The binder covers several strands and the C-terminal end of its target, a BolA family transcriptional regulator from Pseudomonadota.

Target sequence: MNTEQAIRERLSVLHPSAVELRDDSDSHAGHAGHRPGGGSHWQLTIVSEAFRGQPPVARHRMVYEALGDLMKRDIHALQIEAFAPEQL

Starting antibody Fv: VH: QVQLVQSGAEVKKPGASVKVSCKASGYTFTDYPIHWVRQAPGQGLEWMGRINPDTGITKYAPRLQDRVTMTRDTSTSTVYMELSSLRSEDTAVYYCARPSGGPRSKNFVWGQGTTVTVSS VL: DVVMTQSPLSLPVTLGQPASISCKSSQSTDQPGKFIILNWFQQRPGQSPRRLIYKASDRISGVPDRFSGSGSGTDFTLKISRVEAEDVGVYYCMQQTILLITFGQGTRLEIK

Here is the predicted structure of the unmutated complex.
């Protein structure tokens, strides 16, 4: 299971209506933590009812908790946009 | 009350750049993305892109992505849209807008618009 | 790039008569696991646009019930059962994804 598939699988606990992932790894070539072949730097946009009424810090925490150990071993950098459906 | 107040009208020459500001008030600035939409005289609406004021993450319309830059300043609750390499067809009213939010209201709050005129 | 195509672009209507506006998208809204919704906006002369219909058929609060939306996939329709003078304006379909928004060209509705 590649990193993108693992991320999507972990995020399912948030019951998202949409998950969009962009692999940003190539734009960070030459930086510490960069891995050739991708999978180290991600931009996430996620839409879930679970985020309604939650401040940004709490939404980010919910995402980090869902990803669990992927944040320690597979993901070097993660940019998060977390929206409730009505925020788009 | 939620308000989006934009900077004043601009007149520019072809090849120049323009930077329009949109100051938000009446809500927590970082809670909603700000969209930019333009409308040329007698023409329809064209979505230009959006910025997430919390993260600074932007998404741009593919047709404009080479020329548009959106930024924000959280200390002043202001977003900026910069369009470079201006052409006469960029003459338009430029609006910022944010989703109105809530399960019962899925509309937008619009700024008053900023007229940008590009002429030689 | 997503392309939204409206027809007709100009729609003269007699007061009290029905009106129908078509919207076709180059991208289907019926993609499992994706946030892709079709909306209808009205822009009255000199005013900011307002949303009339959310997700193809869900009327926004305060919008008269003479407005209805239908369709799925790539083909959508906005209907006004009986046109009133206040309905004069330009109507846009708009597809929204998690990443992008695309407007149709607009349909100008006028009373003839």
């Amino acid at each position: 299971m590649n990193t993108e598939q693992a991320i999507r699988e972990r995020l399912s606990v948030l019951h998202p209506s949409a998950v969009e992932l962009r692999d940003d790894s190539d734009s960070h070539a030459g930086h510490a933590g960069h891995r050739p072949g991708g999978g180290s730097h991600w931009q996430l946009t996620i839409v879930s009812e679970a985020f309604r009424g939650q401040p940004p810090v709490a939404r980010h925490r919910m995402v980090y908790e869902a990803l669990g150990d992927l944040m320690k071993r597979d993901i070097h950098a993660l940019q998060i946009e977390a929206f409730a459906p009505e925020q788009l | 009350q939620v308000q989006l107040v934009q900077s004043g009208a601009e007149v520019k020459k072809p090849g120049a750049s323009v930077k329009v500001s949109c100051k938000a008030s009446g809500y927590t600035f970082t809670d909603y993305p700000i969209h930019w939409v333009r409308q040329a005289p007698g023409q329809g609406l064209e979505w230009m892109g959006r910025i997430n004021p919390d993260t600074g993450i932007t998404k741009y319309a593919p047709r404009l992505q080479d020329r548009v830059t959106m930024t924000r300043d959280t200390s002043t609750s202001t977003v900026y849209m910069e369009l470079s390499s201006l052409r006469s067809e960029d003459t338009a009213v430029y609006y910022c807008a944010r989703p109105s939010g809530g399960p019962r209201s899925k509309n937008f709050v619009w700024g008053q618009g900023t007229t940008v005129t590009v002429s030689s | 790039d997503v392309v939204m195509t409206q027809s007709p672009l100009s729609l003269p209507v007699t007061l009290g008569q029905p009106a129908s506006i078509s919207c076709k998208s180059s991208q289907s809204t019926d993609q499992p696991g994706k946030f892709i919704i079709l909306n209808w906006f009205q822009q009255r002369p000199g005013q900011s646009p307002r949303r009339l219909i959310y997700k193809a058929s869900d009327r926004i609060s305060g919008v008269p019930d003479r407005f209805s939306g239908s369709g799925s996939g790539t083909d959508f329709t906005l209907k006004i059962s009986r046109v009133e003078a206040e309905d004069v304006g330009v109507y846009y379909c708009m597809q929204q994804t998690i990443l992008l928004i695309t407007f149709g060209q607009g349909t100008r509705l006028e009373i003839k």

All structures here are modeled, so every effect on binding is a prediction, not a measurement. Numbering runs sequentially along each chain. Binder residues are marked heavy or light, and all others belong to the target.

## Design 1

What happens with light F35W and light Q96Y?

Prediction: The design ranks about level with the start, which remains the working design. Light Trp35 in CDR-L1 rests against Leu88, as phenylalanine does. In CDR-L3, light Tyr96 trades a hydrogen bond to the Leu88 backbone for packing, perhaps an even exchange.

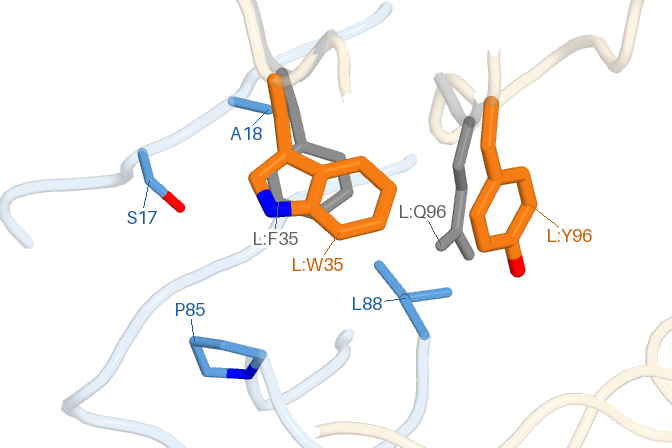
Light F35W and Q96Y near Pro85 and Leu88, with old side chains gray, new ones orange and target residues blue. The close-ups each come from a single predicted structure, whose polar contacts are dashed; the discussion ignores those that don't recur across predictions.

## Design 2

How do heavy I57F and heavy G101D fare?

Prediction: They rank about the same and are dropped. Heavy Phe57 in CDR-H2 keeps Gln79 and Glu81 and adds Gln43, while heavy Asp101 in CDR-H3 loses a faint contact with Glu86. Heavy Asp31 gains Pro56 but gives up its backbone hydrogen bond to Gln87.

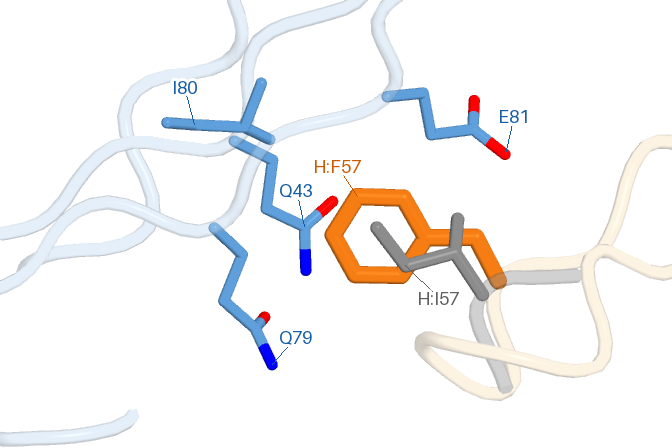
Heavy I57F near Gln43, Gln79 and Glu81.

## Design 3

What follows from combining heavy N52H, I57L, P99H and G101P?

Prediction: This ranks far worse and is discarded. The edits replace heavy Asn52, which hydrogen-bonds to Glu81, along with residues packed against Gln79, Glu81 and Leu88. No reliable pose emerges, and no single edit can be blamed.

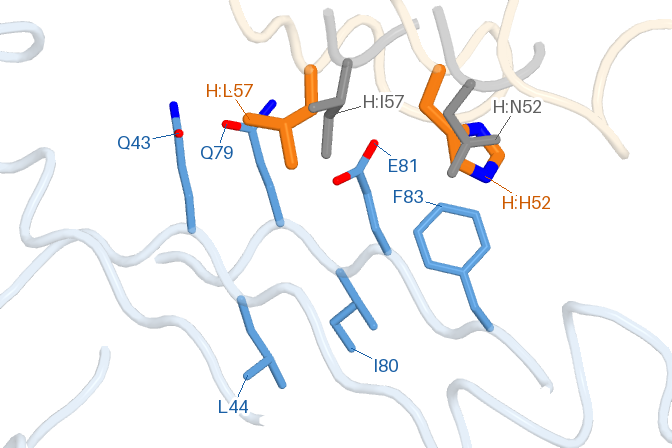
Heavy I57L and N52H near Gln79, Glu81 and Phe83.

## Design 4

Where do heavy D31N and heavy G101K leave the ranking?

Prediction: It hardly moves, and neither is kept. Heavy residue 31 in CDR-H1 still bonds to Gln87 through its backbone, which may explain the tolerance. Heavy Lys101 only grazes Glu86, forming no salt bridge.

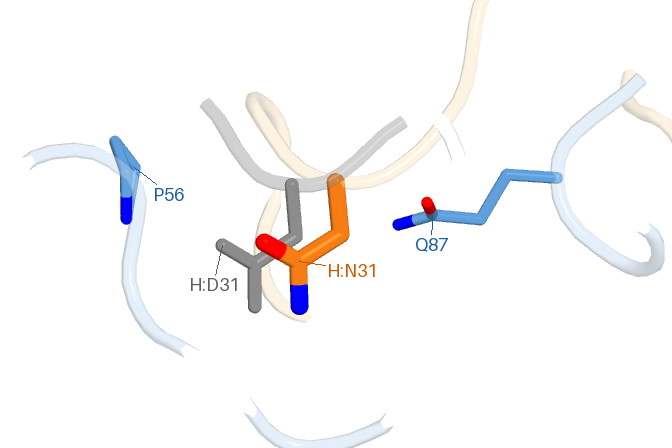
Heavy D31N near Pro56 and Gln87.

## Design 5

What does heavy D54Y do?

Prediction: It ranks better and enters the working design. In CDR-H2, aspartate scarcely reaches Pro56, whereas tyrosine packs against it. An aromatic face probably suits proline's nonpolar ring better than a carboxylate does. Heavy Gly101 also gains a hydrogen bond with Glu86, backbone to backbone.

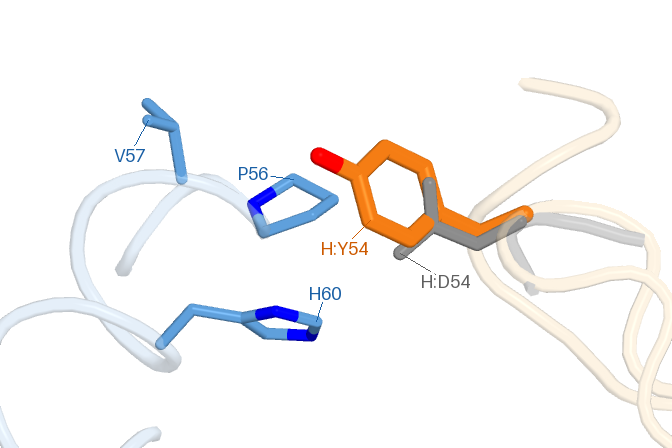
Heavy D54Y near Pro56, Val57 and His60.

## Design 6

How does light I98W compare?

Prediction: Tryptophan ranks worse, so isoleucine stays. Both contact Ala18, Glu20 and Thr45 from CDR-L3, but tryptophan loses Leu88. The salt bridge from light Lys34 to Glu20 and the packing of heavy Ile57 against Gln79 also disappear, suggesting that the bulk disturbs the wider fit.

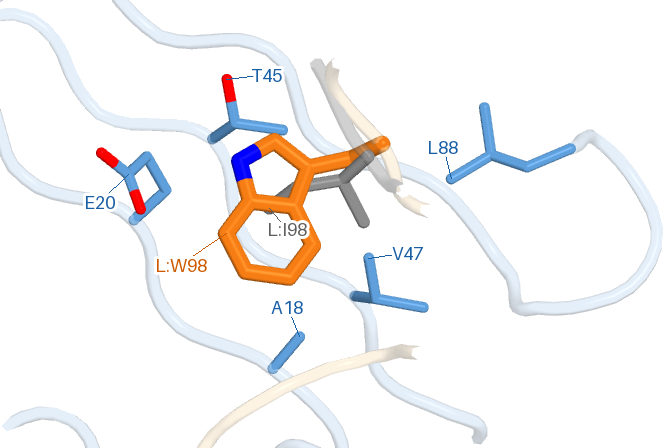
Light I98W near Ala18, Glu20, Thr45 and Leu88.

## Design 7

What comes of heavy N52R with heavy P99W?

Prediction: The pair ranks far worse and is dropped. The pose shifts, with heavy Arg52 leaving Glu81 for Phe83 and the Gln87 backbone. Heavy Arg50 loses its Glu81 salt bridge, heavy Pro33 slides off Phe83, and heavy Trp99 only brushes the target. Losing both polar bonds to Glu81 is a plausible cause.

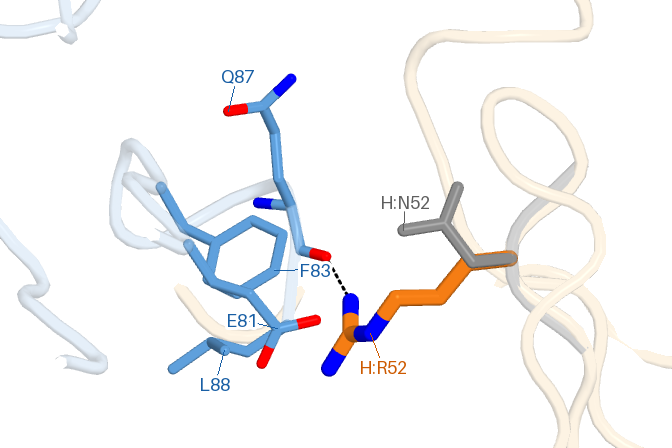
Heavy N52R near Glu81, Phe83 and Gln87, with the old binder laid onto the new pose.

## Design 8

What is the effect of heavy T55L?

Prediction: It ranks about the same and is not kept. Threonine in this CDR-H2 position skims His60, Ile80 and Glu81, while leucine skims only His60. The backbone bond between heavy Gly101 and Glu86 goes, at little apparent cost.

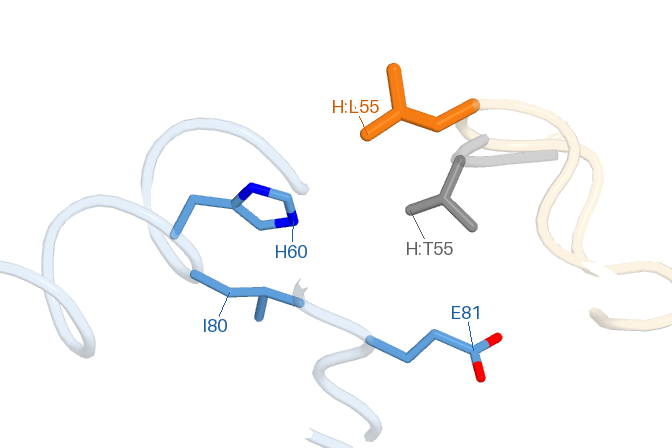
Heavy T55L near His60, Ile80 and Glu81.

## Design 9

How does heavy I57Y fare?

Prediction: The ranking holds steady, and isoleucine remains. Tyrosine covers the same Gln79 and Glu81, so its ring seems to add little. Light Lys34 loses its bridge to Glu20.

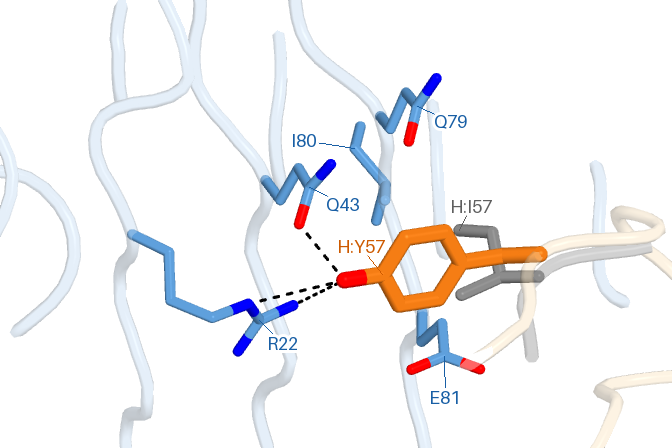
Heavy I57Y near Gln43, Gln79 and Glu81.

## Design 10

What happens with heavy G101Y and light L99K?

Prediction: They rank about level with the working design, which stands. Light Lys99 in CDR-L3 adds a salt bridge to Glu20, but light Lys34 loses its own. Heavy Tyr101 gives up the Glu86 backbone bond and finds no steady partner. New packing elsewhere may offset the losses.

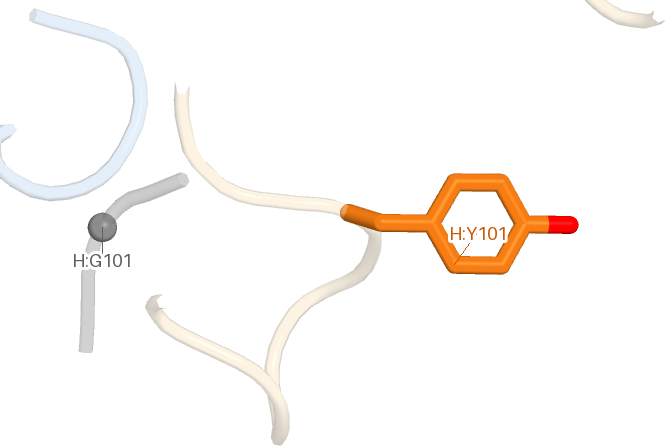
Heavy G101Y, with the old binder laid onto the new pose and no target residue close enough to draw.

## Design 11

Where do heavy Y32K and heavy P33M place the design?

Prediction: It ranks far worse, and both CDR-H1 edits are dropped. Heavy Met33 still meets Phe83, but heavy Lys32 loses tyrosine's packing against Gln87. Heavy Asn52 also stops packing against Glu81, and bonds to Glu86 and Glu20 vanish. The missing ring may matter, though neither edit is tested alone.

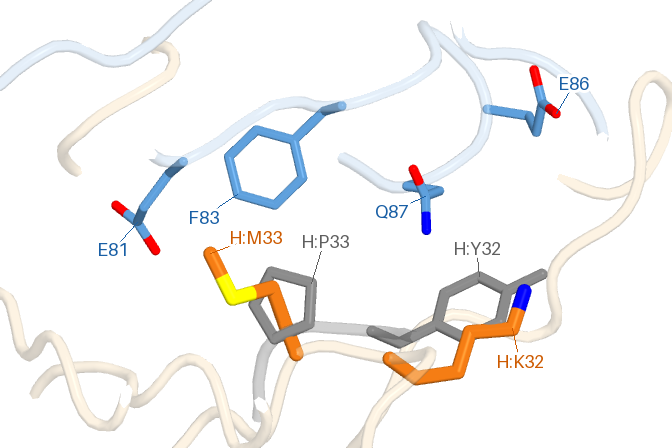
Heavy P33M and Y32K near Phe83 and Gln87.

## Design 12

What results from heavy P33L and R50L with light G33W and I98K?

Prediction: The combination ranks far worse and is set aside. Heavy Leu50 cannot form arginine's salt bridge with Glu81, and light Lys98 brings charge to a partly nonpolar patch. The other edits enlarge residues beside Phe83 and Ala18. Without a trustworthy pose, the cause stays uncertain.

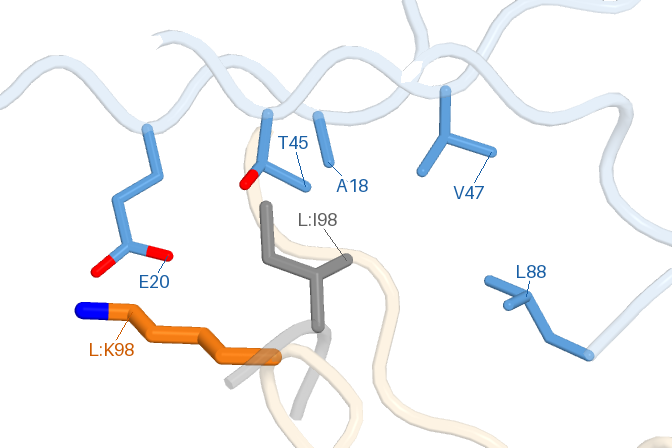
Light I98K near Ala18, Glu20, Val47 and Leu88.

## Design 13

How do heavy T55V and light L99P compare?

Prediction: Together they rank better and join the working design. Heavy Val55 still skims His60 and Ile80, and light Pro99 keeps the Glu20 contact. Elsewhere, packing is gained at Gln43, Gln87 and Ala18, while the Glu86 backbone bond, the Glu20 bridge and light Ile98's contact with Leu88 are lost. These mixed changes do not clearly explain the gain.

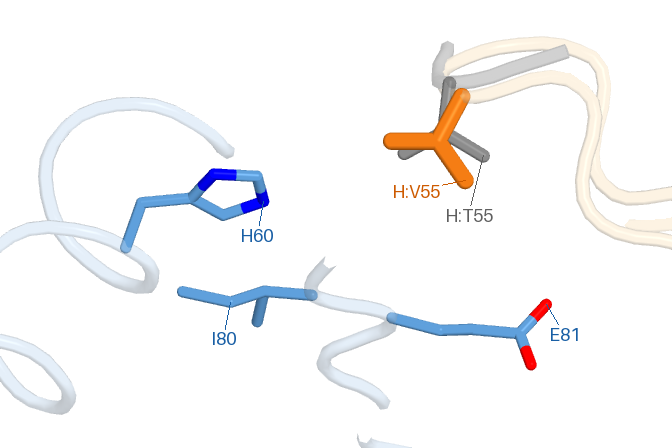
Heavy T55V near His60, Ile80 and Glu81.

## Design 14

What do heavy N52K and light I98Q do?

Prediction: They rank far worse, leaving the working design unchanged. The pose is too uncertain to read. Lysine may be too long to reproduce asparagine's bond to Glu81, despite its complementary charge, and glutamine may suit Ala18 and Val47 less than isoleucine does.

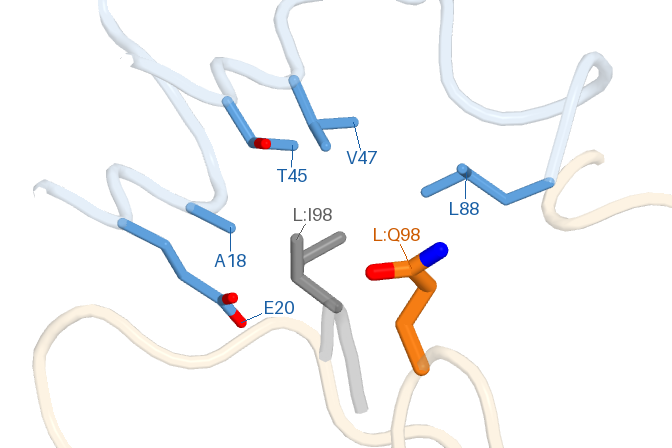
Light I98Q near Ala18, Thr45 and Val47.

## Design 15

What follows from heavy P33L and P103E with light I98P and P99L?

Prediction: This design ranks better, and all four edits are kept. Heavy Glu103 in CDR-H3 forms a salt bridge with Arg52, which proline hardly reaches. Heavy Leu33 holds Phe83 and adds Leu88. Light Pro98 keeps Val47 and gains Leu88 but leaves Ala18, Glu20 and Thr45, while the restored light Leu99 covers the latter two. Light Lys34 regains its Glu20 bridge. Charge pairing and nonpolar packing may both contribute.

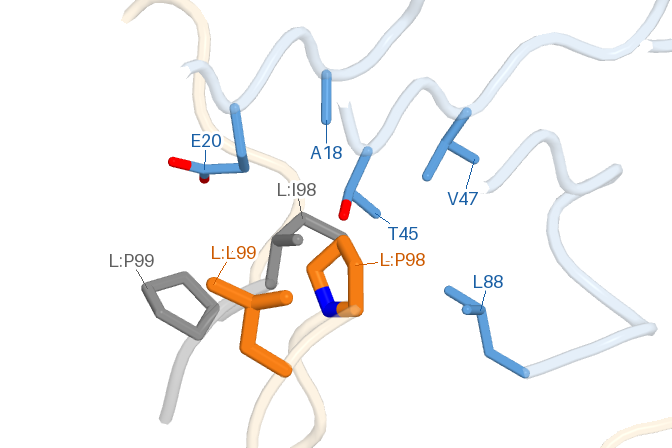
Light I98P and P99L near Glu20, Thr45, Val47 and Leu88.

## What the predictions favor

Design 15 is the best overall, ranking far better than the start with a confidently modeled interface. It carries heavy P33L, D54Y, T55V and P103E, plus light I98P.

Final sequence: VH: QVQLVQSGAEVKKPGASVKVSCKASGYTFTDYLIHWVRQAPGQGLEWMGRINPYVGITKYAPRLQDRVTMTRDTSTSTVYMELSSLRSEDTAVYYCARPSGGERSKNFVWGQGTTVTVSS VL: DVVMTQSPLSLPVTLGQPASISCKSSQSTDQPGKFIILNWFQQRPGQSPRRLIYKASDRISGVPDRFSGSGSGTDFTLKISRVEAEDVGVYYCMQQTPLLITFGQGTRLEIK

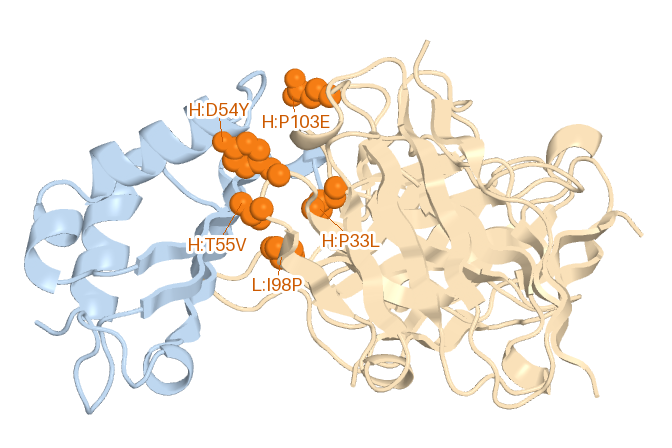
The final complex, with the target pale blue, the binder pale orange and side chains that differ from the start as orange spheres.

The predictions favor an aromatic ring at heavy 54 against Pro56 and His60, the only gain traced to a single edit. They also favor nonpolar packing around Phe83, Leu88 and Val47, supplied by heavy Leu33, light Phe35 and a compact residue at light 98. The preferred polar partners are heavy Arg50 and Asn52 for Glu81, light Lys34 for Glu20, and heavy Glu103 for Arg52, although none is tested alone.

They disfavor tryptophan at light 98. Every design replacing heavy Tyr32, Arg50 or Asn52 ranks far worse, always alongside other edits, so these residues appear safest left in place. Extra bulk at heavy 57 or 101 brings no predicted benefit in the designs tried.